Researcher: The target is the CRISPR-associated protein Cas6 C-terminal domain-containing protein from Propionibacterium, possibly just one domain of it: MPDRSRGVASRRVAAIRWELRTRRPYPAWAGILATDRLRHLVVSGLDESTDPEDFLLTGHGAGPLTEHRFGYHAHAHWLWIEDDEQHVVGLALWCRPGLAAPQRDRVLSVRRLSRPDFNDAGFQPGDLSISGVGSAADALPELGSGLVSTAWASAVPYLLTLHTKRSRQWEDVVAQDVQRYLDHYYGVGAVRLITLQFGRAASNYRTSRWDPADSPSEAVWIERMEVDVPLTGPVCLGRHSHFGFGRFVPLADGLVTDPGLP

The starting nanobody, numbered sequentially along its chain, is: QVQLVESGGGLVQPGGSLRLSCAASGITFSIIFSGWYRQAPGKQRELVARSYKNGLTIYADSVKGRFTISRDNDKSTVYLQMNSLKPEDTAVYYCNILVYIRGQGVADYSWGQGTQVTVSS

Modeller: The structures and binding effects discussed here may be plausible, but all are computed rather than measured.

Researcher: The first round changes the binder's Val106 to Glu, in CDR3. What happens?

Modeller: It is predicted to be strongly deleterious. Val106 rests against the target's Ala252 and Leu255, whereas the variant has no reliable docked position. A charged carboxylate probably suits that nonpolar patch poorly. The starting design remains the parent sequence, the one each new variant is built on and compared with.

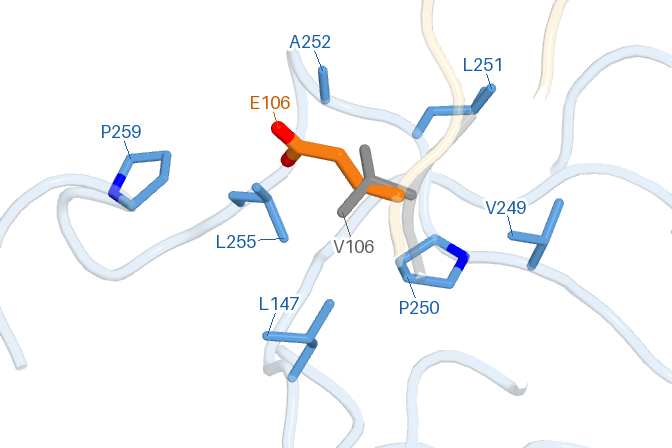
Val106 to Glu overlaid on the parent's pose near target Ala252 and Leu255, with the old side chain gray, the new one orange and target residues blue. Here and below, any dashes link polar atoms that lie close in one sampled model; a bond that most other predictions lack is treated as absent in the text.

Researcher: What about Tyr52 to Phe with Ile58 to Val, both in CDR2?

Modeller: The modelled interaction gets much weaker. Tyr52 lies against the target's Ala201, Trp221 and Glu223 and hydrogen-bonds to Glu223. Phe, lacking the hydroxyl, keeps only Trp221. The shorter Val58 merely grazes Arg200 and Ala201, where Ile fits against Ala201. Either loss could matter, and neither substitution is kept.

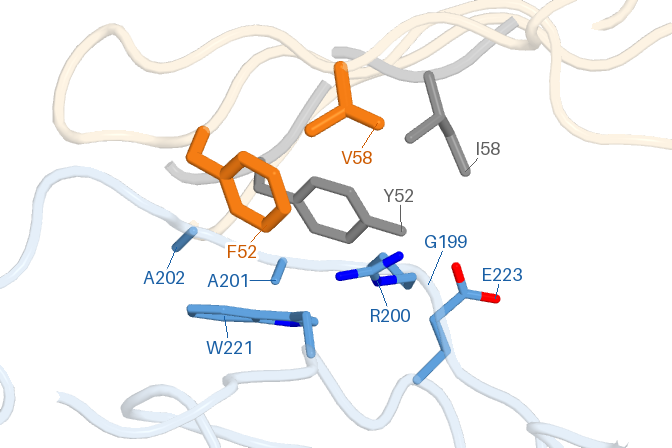
Tyr52 to Phe and Ile58 to Val, with target Ala201, Trp221 and Glu223.

Researcher: And Phe29 to Ser, in CDR1?

Modeller: That is predicted to impair binding, so Phe stays. Both side chains only brush the target's Asp84, but the binder's Phe33 loses its contact with target Trp221. Phe29 may help shape the loop, which would make the effect indirect.

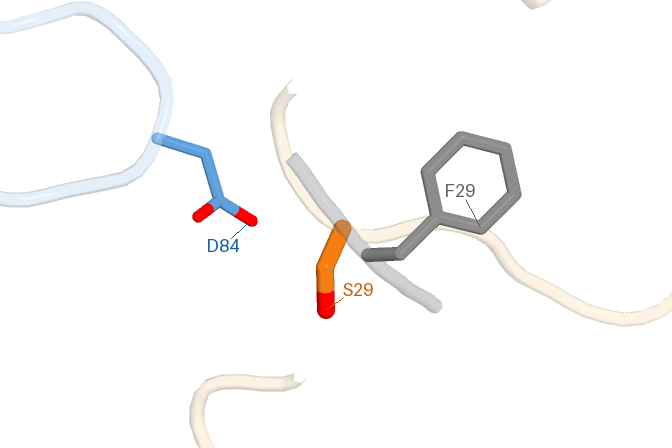
Phe29 to Ser beside target Asp84.

Researcher: How does Arg50 to Tyr fare, in CDR2?

Modeller: Binding is predicted to suffer greatly. Arg50 lies along the target's Glu223 and forms a salt bridge with it, while the Tyr variant finds no dependable pose. A neutral ring cannot replace that charge pairing, which is the likely cause. Arg stays.

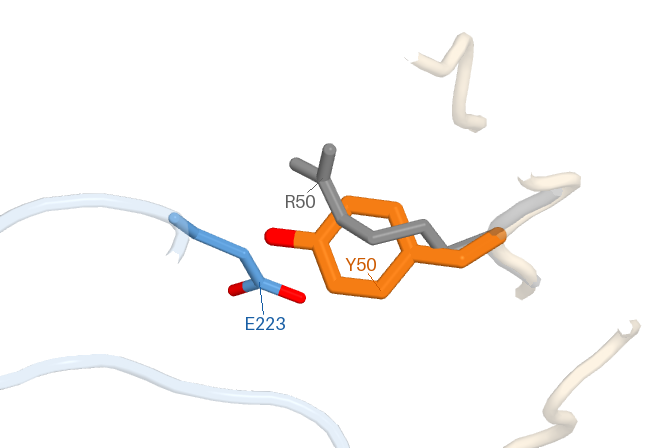
Arg50 to Tyr overlaid on the parent's pose, with target Glu223.

Researcher: Next is Phe29 to Ile in CDR1, together with Gly105 to Pro in CDR3.

Modeller: The pair is predicted to be highly deleterious and is dropped. No convincing complex emerges. In the parent sequence, Phe29 is at the fringe by target Asp84, and Gly105 skims the target's Pro141 to Gly144 loop, Leu147 and Pro250. Proline could restrict a backbone that needs glycine's freedom, but losing Phe29 may also contribute.

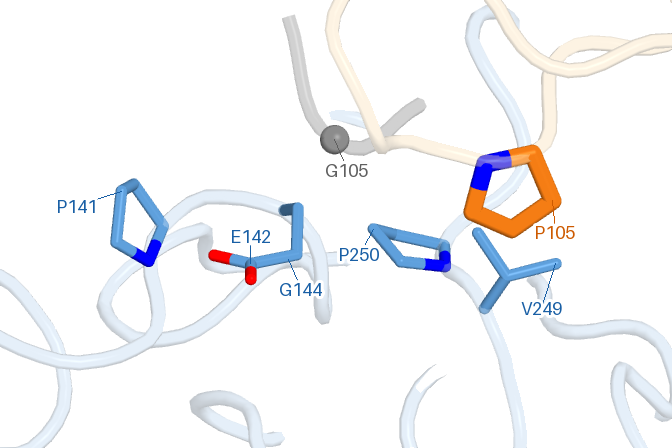
Gly105 to Pro overlaid on the parent's pose, with target Pro141, Glu142, Gly144 and Pro250.

Researcher: Further along CDR3, what do Asp108 to Ser and Tyr109 to Phe do?

Modeller: Together they make the modelled interaction far weaker, so both are discarded. Ser108 only brushes the target's Ala252, which Asp sits against. Phe109 keeps the contact with target Leu251 but loses Tyr's hydrogen bond to the Glu223 backbone. The missing hydroxyl is a reasonable suspect, though the two effects cannot be separated.

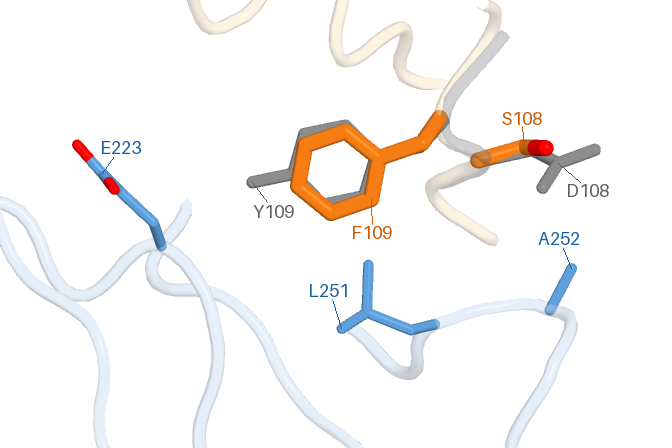
Asp108 to Ser and Tyr109 to Phe, with target Glu223, Leu251 and Ala252.

Researcher: Suppose Arg50 to Tyr is combined with Arg102 to Asn, in CDR3.

Modeller: This is predicted to impair binding severely, again without a trustworthy pose. Arg102 makes only glancing contact with the target's Asp83 and Glu142, while Arg50 supplies the salt bridge to Glu223. Tyr50 alone does similar damage, so this round says little about Asn102. The parent sequence stands.

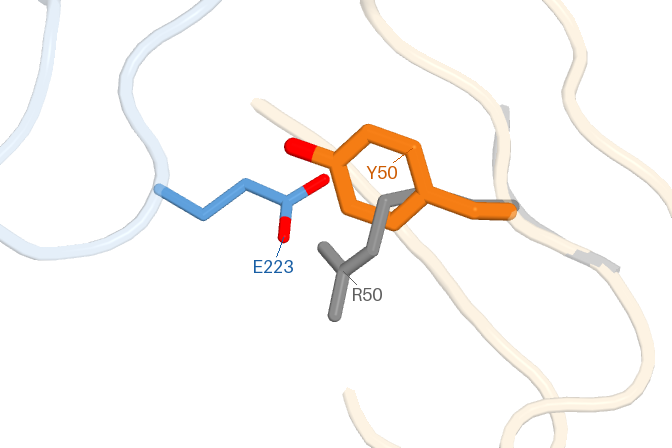
Arg50 to Tyr from the paired variant, overlaid on the parent's pose beside target Glu223.

Researcher: What about Ile31 to Ser, in CDR1?

Modeller: It is predicted to be neutral and is not adopted. Neither residue has a lasting contact with the target. Elsewhere, the binder's Ser30 gains a hydrogen bond to Asp84, Leu56 meets Asn204 and Arg102 pairs with Asp258, while Tyr100 loses its hydrogen bond to the Glu142 backbone. These shifts bring no clear net change.

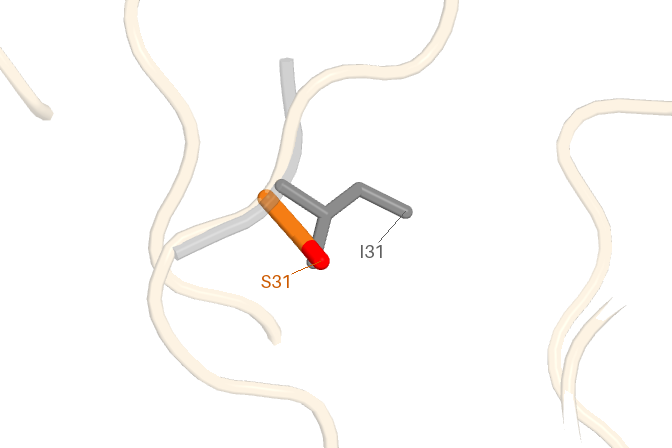
Ile31 to Ser, with no target residue close enough to be drawn.

Researcher: Now Ile32 to Leu in CDR1, with Val99 to Leu in CDR3.

Modeller: The pair is predicted to be beneficial, and this variant becomes the parent sequence. The contacts do not explain why. Position 32 lightly touches the target's Ser154 and Val249 before and after, and position 99 makes no persistent target contact. The leucines might support the loops from within, but neither can be credited individually.

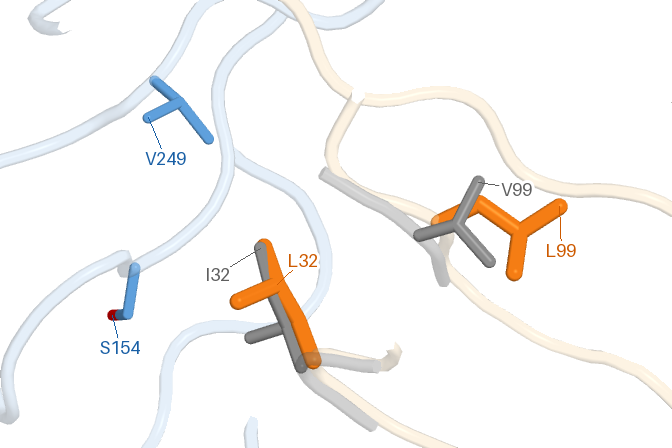
Ile32 to Leu and Val99 to Leu, with target Ser154 and Val249.

Researcher: On that background, what about Leu98 to His and Tyr100 to Ile, both in CDR3?

Modeller: The modelled interaction gets weaker, and neither is retained. Tyr100 rests on the target's Val249 and hydrogen-bonds to the Glu142 backbone. Ile cannot make that bond and only grazes Ala155 and Val249. His98 trades Leu's light contact with Ala153 and Leu251 for one with Glu223. The binder's Tyr109 gains a hydrogen bond to Asp253, but Ser30, Tyr52 and Arg102 each lose contact, suggesting a wider disturbance.

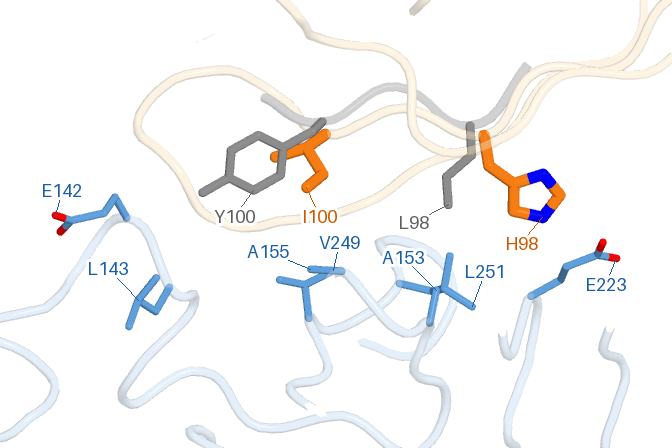
Leu98 to His and Tyr100 to Ile, with target Glu142, Glu223, Val249 and Leu251.

Researcher: What does Arg102 to Asn do by itself?

Modeller: Predicted binding hardly changes, and Arg stays. In this parent sequence, Arg102 forms a salt bridge with the target's Asp84 and hydrogen-bonds to the backbone of Glu82 and Asp83. Asn instead hydrogen-bonds to Asp84, as the binder's Ser30 now does too. A neutral polar group seems sufficient at this acidic edge.

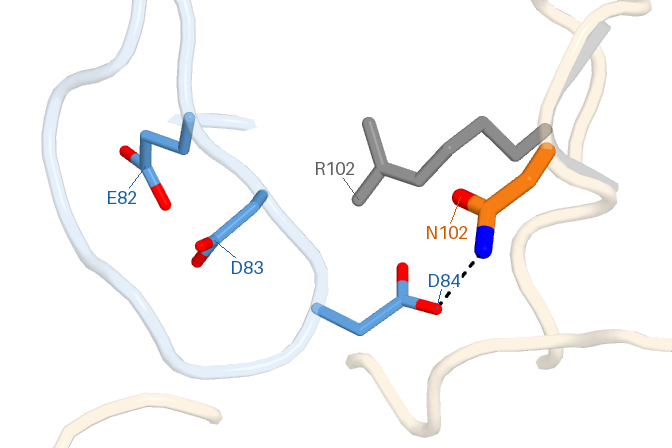
Arg102 to Asn beside target Glu82, Asp83 and Asp84.

Researcher: How about Leu56 to Arg in CDR2, plus Ala107 to Asn in CDR3?

Modeller: The prediction is strongly deleterious, with no well-defined complex, so both are set aside. Leu56 sits against the target's Ala201, and Ala107 makes backbone-to-backbone hydrogen bonds with Pro250 and Ala252. A larger side chain might disrupt that close pairing, or Arg might fit poorly by Ala201.

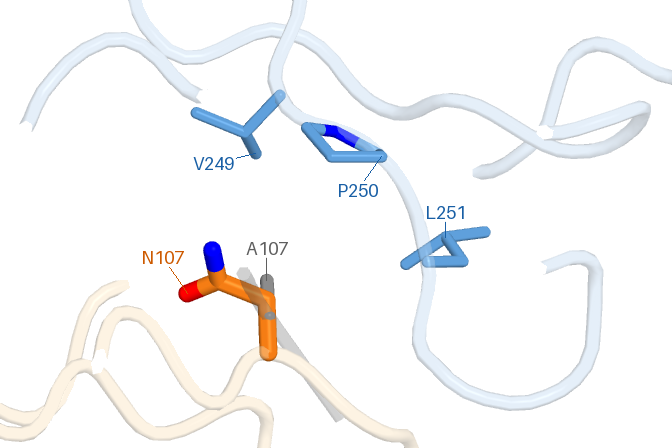
Ala107 to Asn overlaid on the parent's pose, with target Val249, Pro250 and Leu251.

Researcher: And Phe33 to Leu in CDR1, with Tyr52 to Gln?

Modeller: Those are predicted to impair binding greatly and are not kept. Phe33 contacts the target's Trp221 and Glu223, but Leu reaches only Glu223. Gln52 still meets Trp221, yet hydrogen-bonds to the Arg200 backbone instead of Glu223. The binder's Asn54 also loses its hydrogen bond to Asn204. This surface may favor broad aromatic rings.

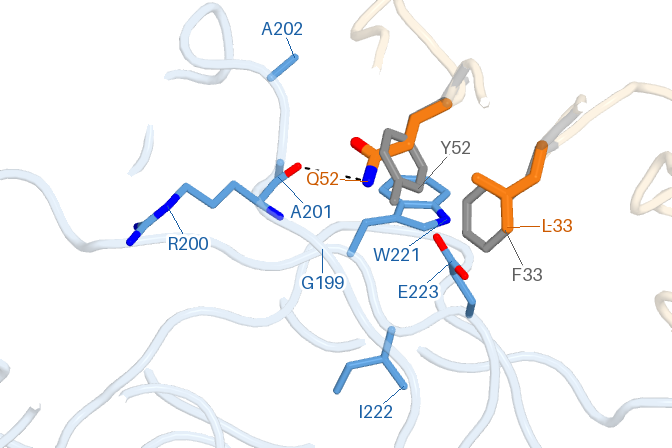
Phe33 to Leu and Tyr52 to Gln, with target Arg200, Trp221 and Glu223.

Researcher: What happens with Leu56 to Ser?

Modeller: It is predicted to improve binding, and Ser56 joins the parent sequence. Where Leu presses on the target's Ala201, Ser just brushes Ala201, Ala202 and Trp221. The binder's Ile58 now settles against Ala201, although Arg102 loses its hydrogen bond to the Glu82 backbone. The smaller side chain may give its neighbor room to fit.

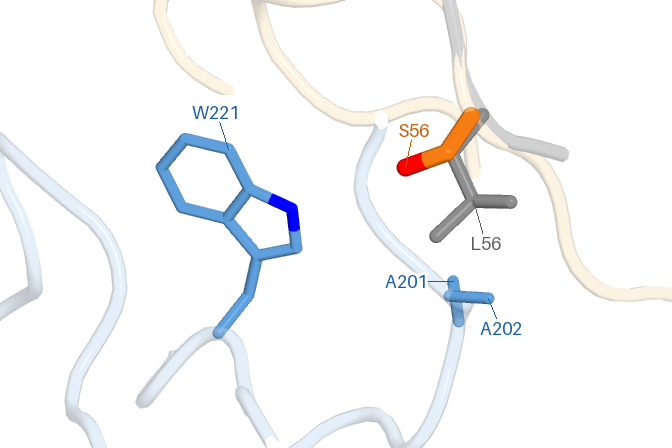
Leu56 to Ser, with target Ala201, Ala202 and Trp221.

Researcher: Then Arg102 to Lys and Gln104 to His, in CDR3?

Modeller: The combination is predicted to be neutral, so the parent sequence is unchanged. Lys preserves the salt bridge to the target's Asp84. Gln104 only skirts Pro141 and Leu147, whereas His hydrogen-bonds to the backbone of Pro259 and Gly260 and lies against Leu261. Those residues are at the end of the target chain, which may be too mobile to offer much.

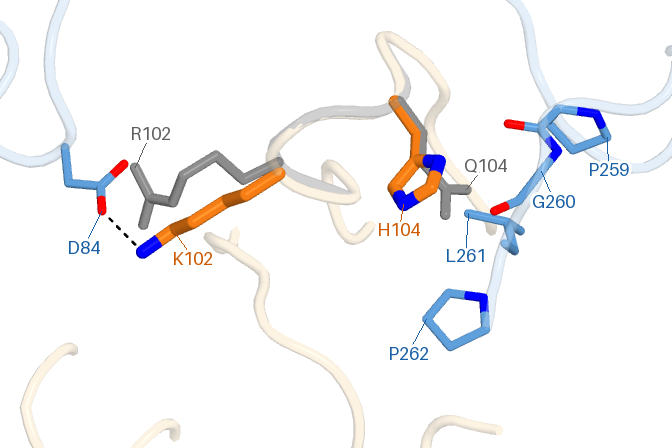
Arg102 to Lys and Gln104 to His, with target Asp84, Pro259, Gly260 and Leu261.

Researcher: What about Phe33 to Arg with Tyr52 to Met?

Modeller: The modelled interaction becomes much weaker, and the pair is rejected. Arg33 gains a salt bridge to the target's Glu223 but gives up Phe's contacts with Ser154 and Trp221. Met52 keeps Trp221 while losing Gly199, Ala201 and Glu223, hydrogen bond included. The binder's Leu98 also comes away from Leu251. An extra charge pair apparently cannot make up for losing both rings.

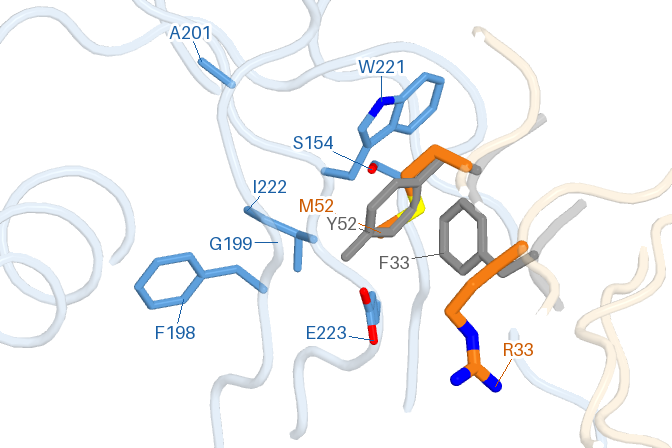
Phe33 to Arg and Tyr52 to Met, with target Ser154, Ala201, Trp221 and Glu223.

Researcher: Which design is best overall?

Modeller: It carries Ile32 to Leu, Leu56 to Ser and Val99 to Leu, and is predicted to bind far better than the start, with a confidently modelled interface: QVQLVESGGGLVQPGGSLRLSCAASGITFSILFSGWYRQAPGKQRELVARSYKNGSTIYADSVKGRFTISRDNDKSTVYLQMNSLKPEDTAVYYCNILLYIRGQGVADYSWGQGTQVTVSS

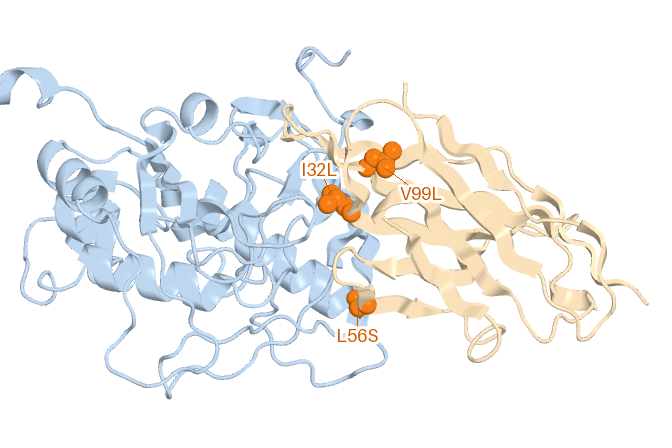
The final complex, with the target pale blue, the binder pale orange and the side chains that differ from the start as orange spheres.

Researcher: What does this target want from a binder?

Modeller: Around the target's Trp221 and Glu223, the predictions favor a positive Arg50, an aromatic Phe33, and tyrosines at 52 and 109 whose hydroxyls can reach Glu223. Arg50 has the clearest support, since the others change only in pairs. The binder's Lys53 also pairs with target Glu82, and Asn54 hydrogen-bonds to Asn204, though neither is varied.

Along the target's Val249 to Leu255 stretch, they favor a nonpolar Val106, a small Ala107 for backbone pairing, and Tyr100 linking Val249 to the Glu142 backbone. Near target Ala201, a small Ser56 beside Ile58 is preferred. The leucines at 32 and 99 are favored as a pair and Phe29 is worth keeping, while position 31 tolerates Ser and position 102 accepts Arg, Lys or Asn.

The predictions argue against an acidic residue at 106, removing the charge at 50, and stripping the central rings or hydroxyls. Proline at 105 and extra bulk at 107 are also suspect, though neither appears alone.